# Minibinder mutants against a Drosophila C-type lectin domain-containing protein

The target was a C-type lectin domain-containing protein from Drosophila.

Target sequence: MFRLLVLICFLQLWSCQKTTEKYVVASFGKVNWFQAHQICHRSDMILATVTSYEQHVQVIRSIALNGHLLGYEGFWLGASNLADLKSWTWLGLGIPLGYKRWASDEPQSDLIGKEGCMVLGLDTSWYSVDCRSEYYFICERQCNSTKSLEPLYI

Starting binder sequence: GKAEREAKAEELLEIVEILFEQAEEAQRMVDAGEGDKEELEQEQKQRLQQILAILDEIEEILSQ

Predicted starting complex, target first:
Amino acid sequence: MFRLLVLICFLQLWSCQKTTEKYVVASFGKVNWFQAHQICHRSDMILATVTSYEQHVQVIRSIALNGHLLGYEGFWLGASNLADLKSWTWLGLGIPLGYKRWASDEPQSDLIGKEGCMVLGLDTSWYSVDCRSEYYFICERQCNSTKSLEPLYI
Amino acid sequence: GKAEREAKAEELLEIVEILFEQAEEAQRMVDAGEGDKEELEQEQKQRLQQILAILDEIEEILSQ
Repeated sequence: MFRLLVLICFLQLWSCQKTTEKYVVASFGKVNWFQAHQICHRSDMILATVTSYEQHVQVIRSIALNGHLLGYEGFWLGASNLADLKSWTWLGLGIPLGYKRWASDEPQSDLIGKEGCMVLGLDTSWYSVDCRSEYYFICERQCNSTKSLEPLYI
Repeated sequence: GKAEREAKAEELLEIVEILFEQAEEAQRMVDAGEGDKEELEQEQKQRLQQILAILDEIEEILSQ
């Protein structure tokens, strides 16, 4: 019993570490940022976060693997300035941006004091856009979202 | 060392970014009915393979 439960937990952790499974590109329709957030959360995920160079590469790969979307439209990421209309945070992690890939002159200074949500553009850079705009989106699996790993009361 | 590998990875990523921009223009041309659609679609497939190959190289460099 115990060894089987440990093996199951190990297999789940191992599966969660695969880079191709971390990001899920939603290609069935374009939605606004709030809808994208809700859809990811209802699927036990968050809107994608990019906190390192490696994650940036992984997000780009996830778009490339959905080749029918290559060269058309941007993708929502999970950052916005909605809390104070100026400071950018990753909503699903509750932390400020550290690693950055803003496009030149982004976020636009004329958006200070206005709602902005982050889009990954087709040049792989980040843009601040109106949160009510409609884009495809990227969800992120949380490896520590583990009801099956709820403490093995051993 | 590590700094040289990271600089190489960034150089390769800049190529990927250019390929994504070319993909955007190619798709715009297809949607607008400009140019030879079959040729543009074939170029897009080749571009996708180039992007994936470069991303493989980046990930290998970063794993060293």

Nothing here was measured; every structure and every effect on binding is a computed prediction.

## The hydrophobic patch and target Tyr53

The first mutant combined binder mutations Phe20 to Tyr and Leu55 to Phe, and was predicted to bind less strongly than the starting design. Phe20, on helix 1, had rested against target Ile60, Leu70 and Thr124, and Leu55, on helix 2, against target Ile60 and Arg61. The mutant could not be placed reliably. A buried hydroxyl or an extra ring may have fitted this largely nonpolar patch poorly, and the starting sequence remained the working design.

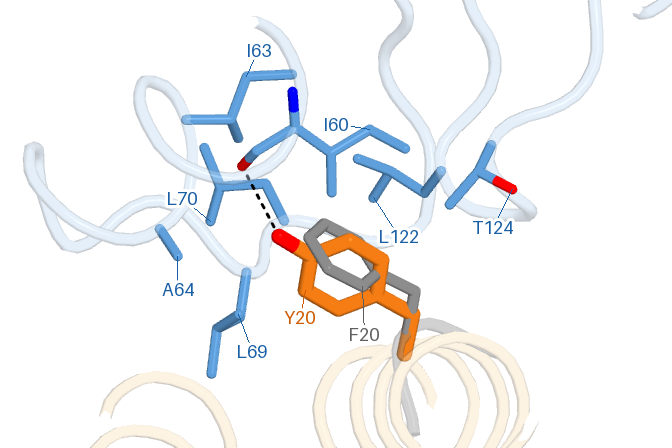
Phe20 to Tyr, with the old side chain gray, the new one orange, and target residues including Ile60, Leu70 and Thr124 blue. The close-ups each come from a single predicted structure, whose polar contacts are dashed; a bond that most other predictions lack is treated as absent in the text.

With Glu10 to Asp on helix 1, binding was expected to increase greatly. Glu10 had made a backbone hydrogen bond with target Tyr53 and a salt bridge with target Arg101. Aspartate kept both and added packing and another hydrogen bond with Tyr53, suggesting that the shorter acid fitted more closely. Binder Glu6, Phe20 and Leu55 also gained contacts, while Glu17 and Glu24 lost some. This mutant became the working design.

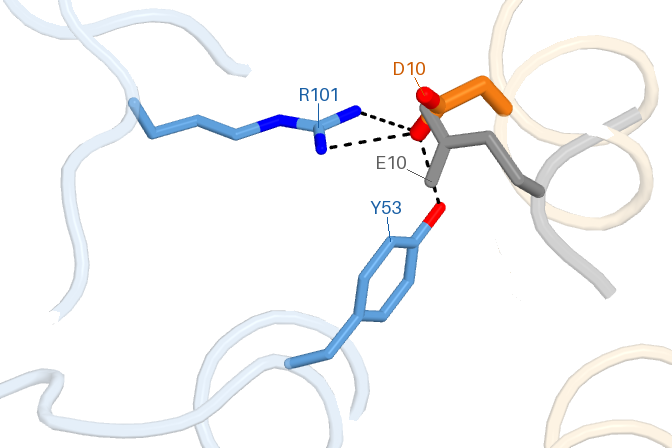
Glu10 to Asp beside target Tyr53 and Arg101.

The Val16 to Ile mutant was predicted to keep about the affinity of the working design. Both side chains only grazed target Ile60 from helix 1, so the extra carbon apparently buried little new surface. Valine stayed.

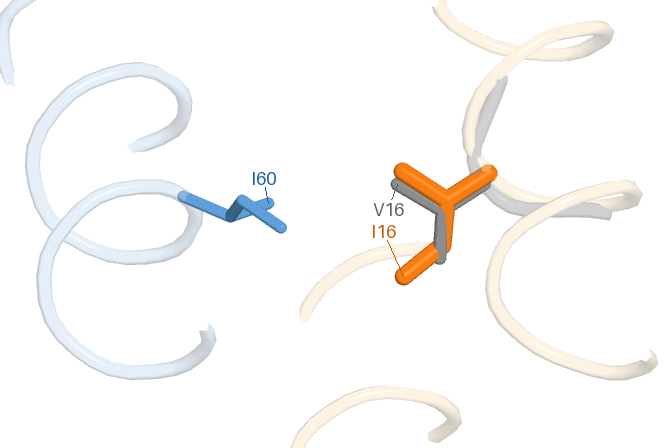
Val16 to Ile near target Ile60.

According to the model, Leu13 to Ala with Leu62 to Tyr probably impaired recognition severely. These leucines, one on each binder helix, had both leaned on target Tyr53, and no dependable pose emerged without them. Alanine may have left a cavity, or tyrosine may have crowded the target ring. Both leucines were retained.

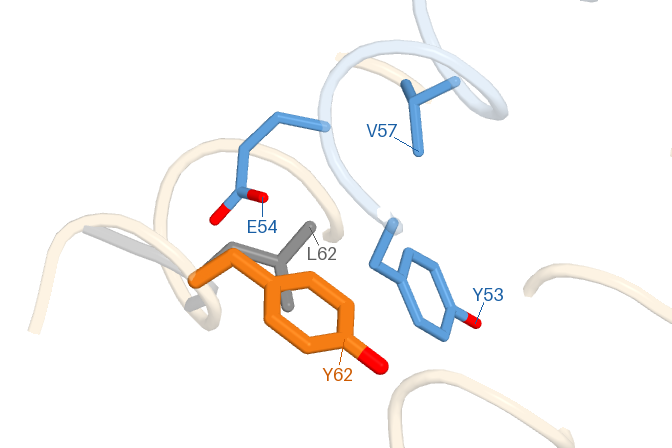
Leu62 to Tyr, laid onto the earlier design's pose, with target Tyr53, Glu54 and Val57.

When Ala9 to Ile and Leu62 to Val were introduced, the modelled complex was far weaker. Both original residues had touched target Tyr53, and the mutant's placement was uncertain. Isoleucine may have been too large and valine too short, and both are beta-branched residues that suit helices less well. Neither was kept.

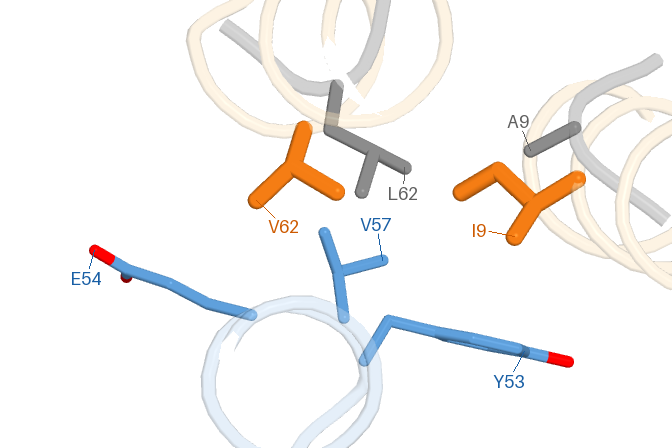
Leu62 to Val and Ala9 to Ile around target Tyr53, Glu54 and Val57.

## Helix 1 and the target loops at Tyr72 and Leu122

A mutant carrying Glu6 to Ala and Glu24 to Met was computed to bind less strongly than the working design. Alanine gave up the contact of Glu6 with target Tyr53. Methionine still lay against target Tyr72 and also reached Leu122, but lacked the backbone hydrogen bond that Glu24 had made with Tyr72. Either loss could have mattered, and the pair was dropped.

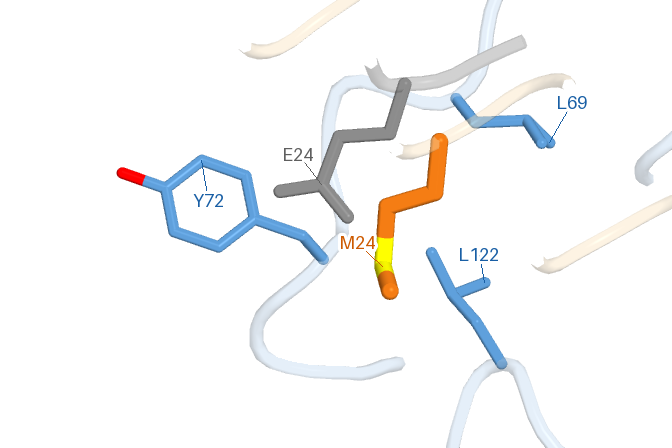
Glu24 to Met among target Leu69, Tyr72 and Leu122.

With Glu24 to Thr alone, binding was expected to increase. Threonine lost the contacts with target Tyr72 and only brushed target Leu70 and Leu122, while binder Leu52 gained packing against target Ala64. The local contacts did not explain the gain, though removing an acid near the loop bearing target Asp123 may have helped. Thr24 entered the working design.

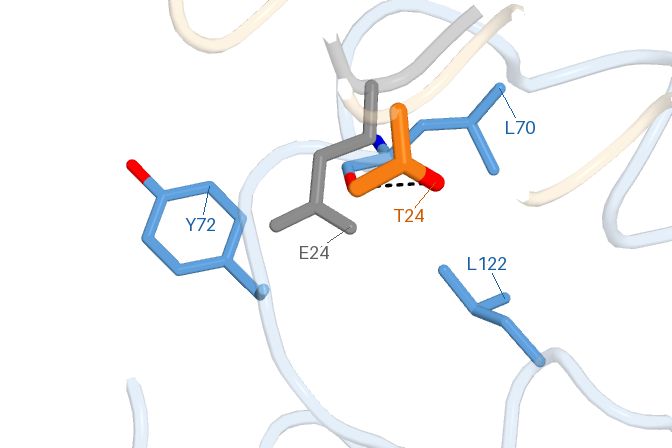
Glu24 to Thr with target Leu70, Tyr72 and Leu122.

## Helix 2 along the target helix

The Glu59 to Trp mutant was predicted to lose much of its affinity. Glu59 had lain against target Val57 and formed a salt bridge with target Arg61, whereas tryptophan met target Glu54 and Gln58 instead. The ring's new packing apparently could not replace the charge pair and the original fit, so Glu59 stayed.

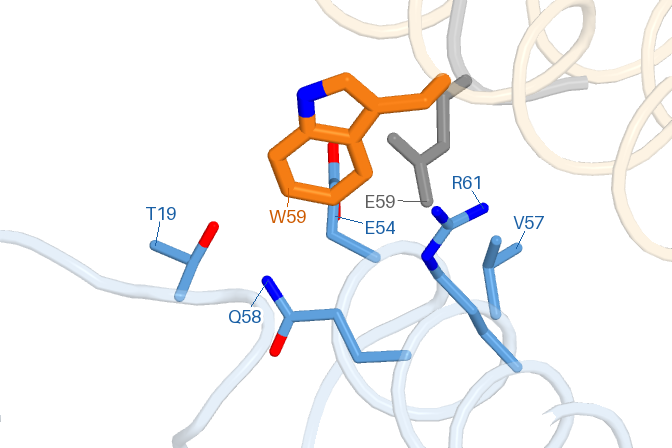
Glu59 to Trp with target Glu54, Val57, Gln58 and Arg61.

In the model, Leu55 to Trp probably did great harm to recognition. Leucine had nestled among target Val57, Ile60 and Arg61, and the mutant found no convincing binding position. The indole was likely too bulky for this space between helices, and it was not adopted.

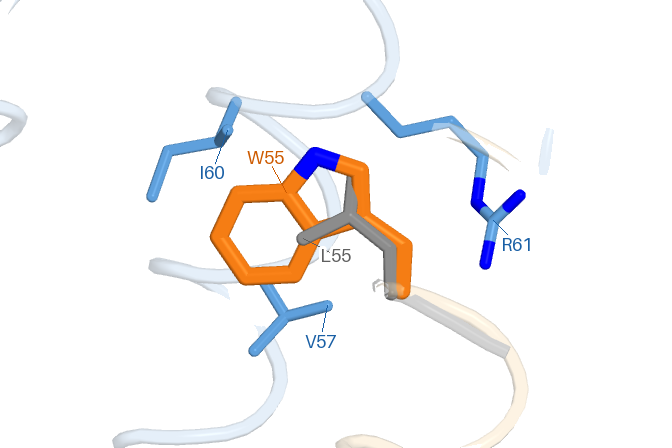
Leu55 to Trp, laid onto the earlier design's pose, with target Val57, Ile60 and Arg61.

Introducing Leu52 to Tyr made the predicted complex far weaker. Leucine had contacted target Arg61, Ala64 and Leu65. Tyrosine kept the latter two and hydrogen-bonded to the Ala64 backbone, but left Arg61, and binder Ile58 replaced Leu55 against target Val57. The larger ring may have shifted helix 2 at a cost the hydrogen bond could not repay. Leu52 remained.

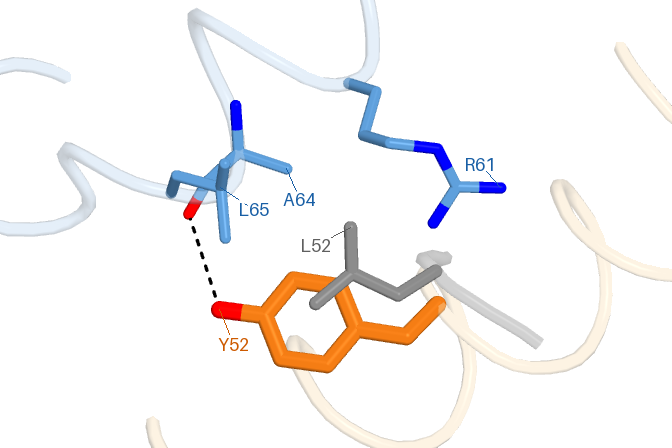
Leu52 to Tyr beside target Arg61, Ala64 and Leu65.

## Charged contacts around the core

The Glu17 to Arg mutant was computed to bind about as strongly as the working design. Glu17, on helix 1, had sat against the like-charged target Asp123. Arginine removed that repulsion and kept the packing, but formed no salt bridge. Solvent may have screened the charges here, and Glu17 was left in place.

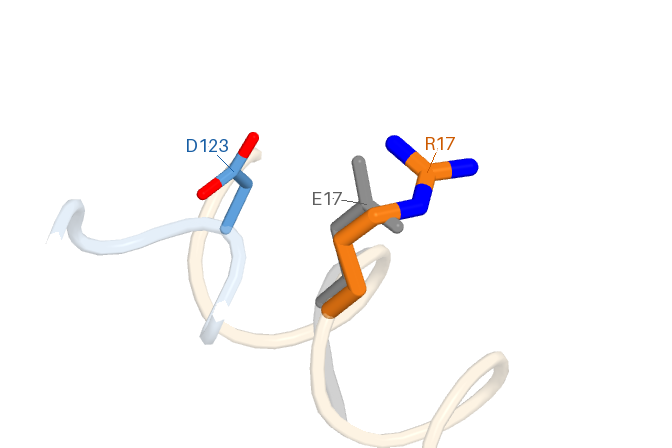
Glu17 to Arg next to target Asp123.

Once Lys2 to Arg and Thr24 to Lys were combined, binding was expected to increase. Lys2 had made no stable contact, whereas arginine formed a salt bridge with target Glu54. Lys24 stayed peripheral like threonine, skimming target Leu69, Tyr72 and Leu122, and binder Ala9 gained a backbone hydrogen bond with target Tyr53. The salt bridge was a plausible contributor, but neither mutation was tested alone. Both joined the working design.

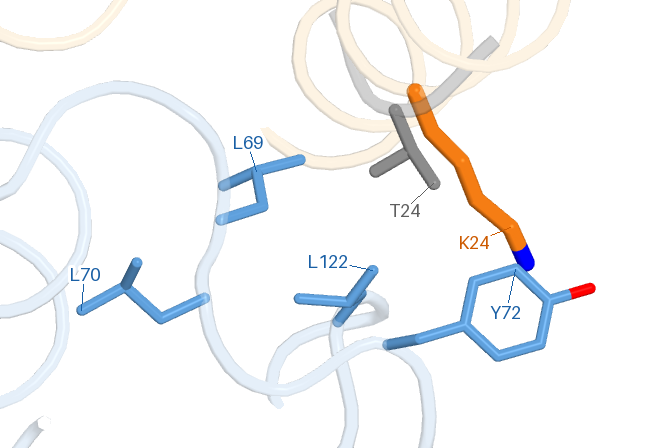
Thr24 to Lys among target Leu69, Leu70, Tyr72 and Leu122.

The mutant with Asp10 to Leu and Asp56 to Glu was predicted to suffer a large loss of affinity. Asp10 had bonded to target Tyr53 and Arg101, and Asp56 had paired with target Arg61. No trustworthy pose was obtained. Leucine's side chain offered neither charge nor hydrogen bonds, a likely cost, although the longer acid at 56 may also have contributed. Both aspartates stayed.

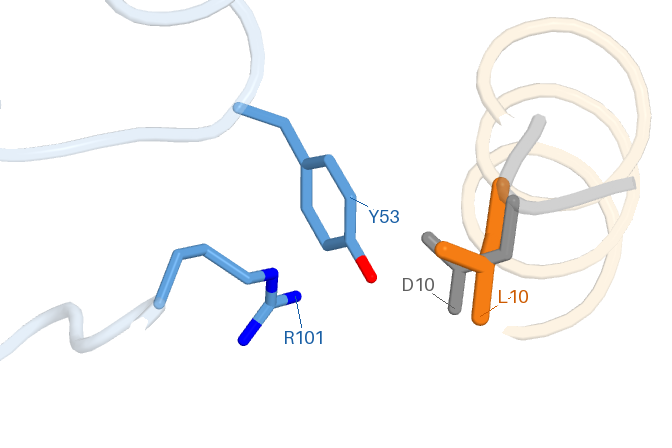
Asp10 to Leu with target Tyr53 and Arg101.

## The target loop around Leu69

By the model's account, Ala23 to Val probably left recognition intact. Alanine, on helix 1, had only just reached target Leu69, and valine made no persistent contact. The position seemed to contribute little, and alanine was retained.

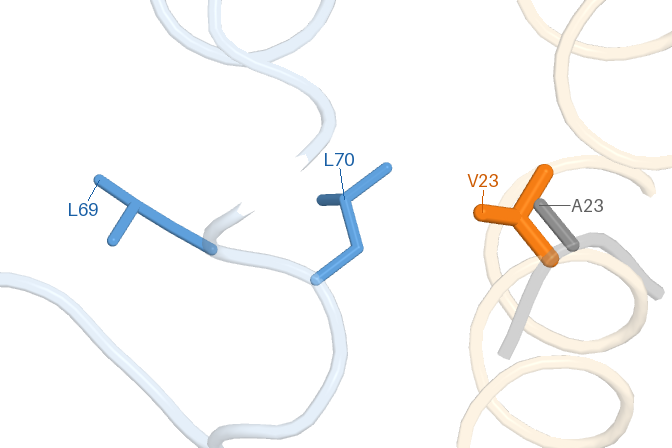
Ala23 to Val near target Leu69 and Leu70.

When Leu48 to Trp and Asp56 to Tyr were introduced on helix 2, the computed complex was weaker. Leu48 had lightly touched target Ala64, Gly67 and Leu69; tryptophan settled against target Ala64, His68 and Tyr72 and hydrogen-bonded to His68. Tyr56 replaced the salt bridge to target Arg61 with packing alone. The lost charge pair may have outweighed the added contacts, and neither mutation was carried forward.

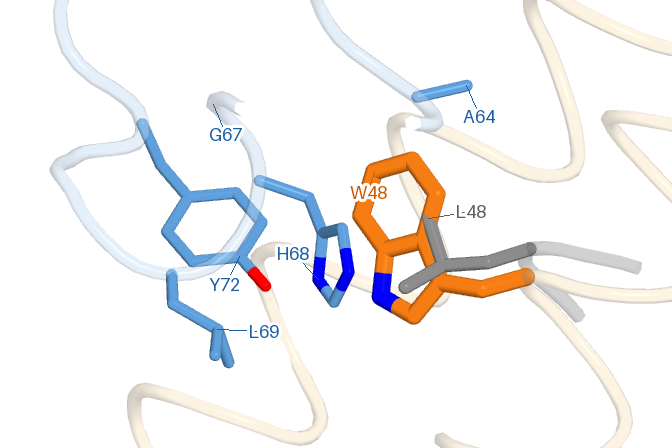
Leu48 to Trp with target Ala64, Gly67, His68, Leu69 and Tyr72.

## The target helix and neighbouring Asp123

The mutant pairing Arg2 to His with Glu6 to Gln was predicted to bind far less strongly. Histidine lost the salt bridge to target Glu54, while glutamine still touched target Tyr53. Target Arg101 also switched partners, from binder Asp10 to Glu17. The lost bridge or this rearrangement may have been responsible, and the working design was unchanged.

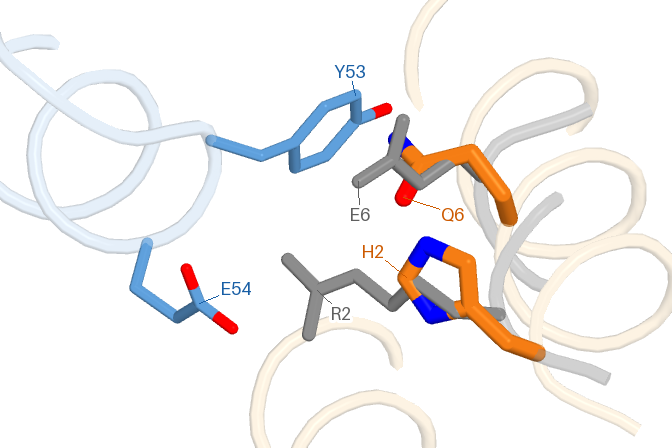
Glu6 to Gln and Arg2 to His beside target Tyr53 and Glu54.

With Glu17 to Arg, now alongside binder Arg2 and Lys24, binding was expected to stay about level. Arginine again rested on target Asp123 without a salt bridge, suggesting that the like charges had cost little. Glu17 stayed.

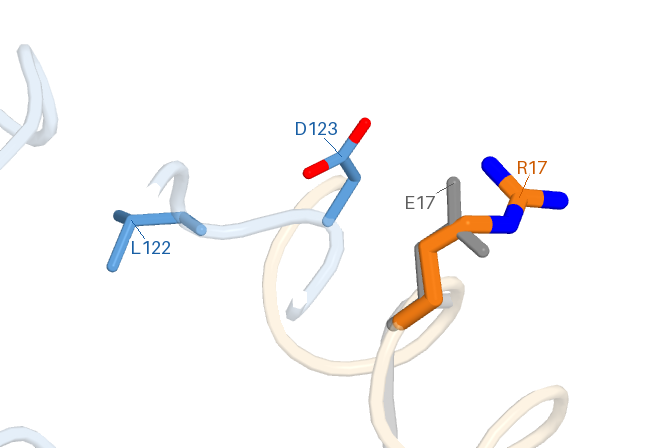
Glu17 to Arg with target Leu122 and Asp123.

The Leu55 to Trp mutant, also repeated in this background, was predicted to lose affinity heavily. Leucine's fit against target Val57, Ile60 and Arg61 again gave way to an unresolved pose, consistent with crowding. Leucine was kept.

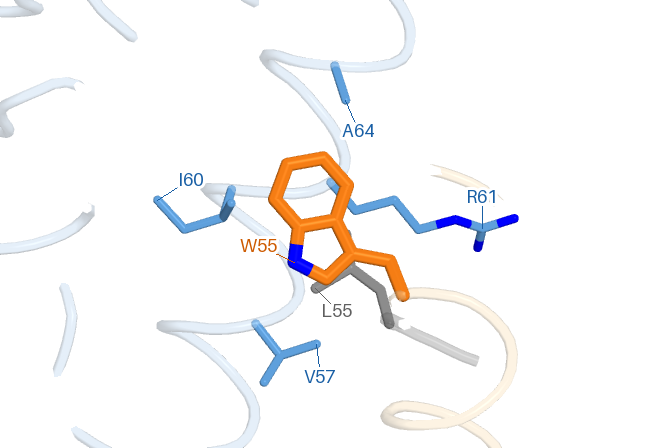
Leu55 to Trp with target Val57, Ile60, Arg61 and Ala64.

## The whole interface

The best design differed from the start by Lys2 to Arg, Glu10 to Asp and Glu24 to Lys. It was predicted to bind far more strongly, with a confidently modelled interface.

Final binder sequence: GRAEREAKADELLEIVEILFEQAKEAQRMVDAGEGDKEELEQEQKQRLQQILAILDEIEEILSQ

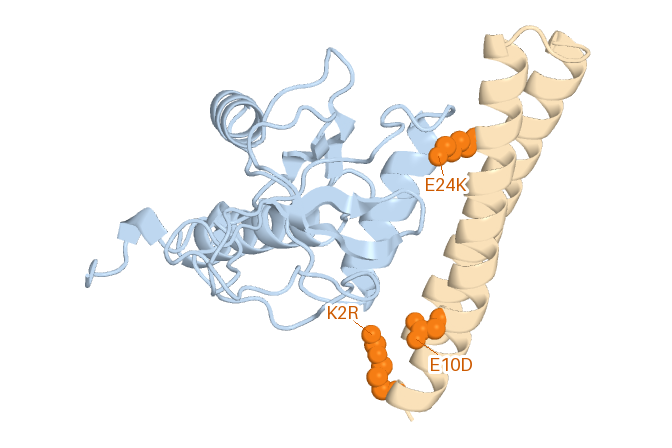
The final complex, with the target pale blue, the binder pale orange and side chains that differ from the start as orange spheres.

The predictions favored a close fit around target Tyr53, supplied by binder Glu6, a small Ala9, and Leu13 and Leu62. The clearest gain came from a short acid at binder position 10, linking target Tyr53 and Arg101. Further along the target helix, the preferred hydrophobic side chains were binder Phe20, Leu52 and Leu55. Around them, the predictions favored binder acids at 56 and 59 facing target Arg61, and arginine at 2 facing target Glu54, although only 59 was tested alone. Threonine or lysine suited binder position 24, while 16, 17 and 23 tolerated the changes tried.

The predictions argued against large aromatics at binder positions 52, 55 and 59 and, on the evidence of paired mutations, against resizing the hydrophobic residues around target Tyr53. New contacts did not make up for changes that disturbed the existing helix packing or broke a salt bridge to target Arg61.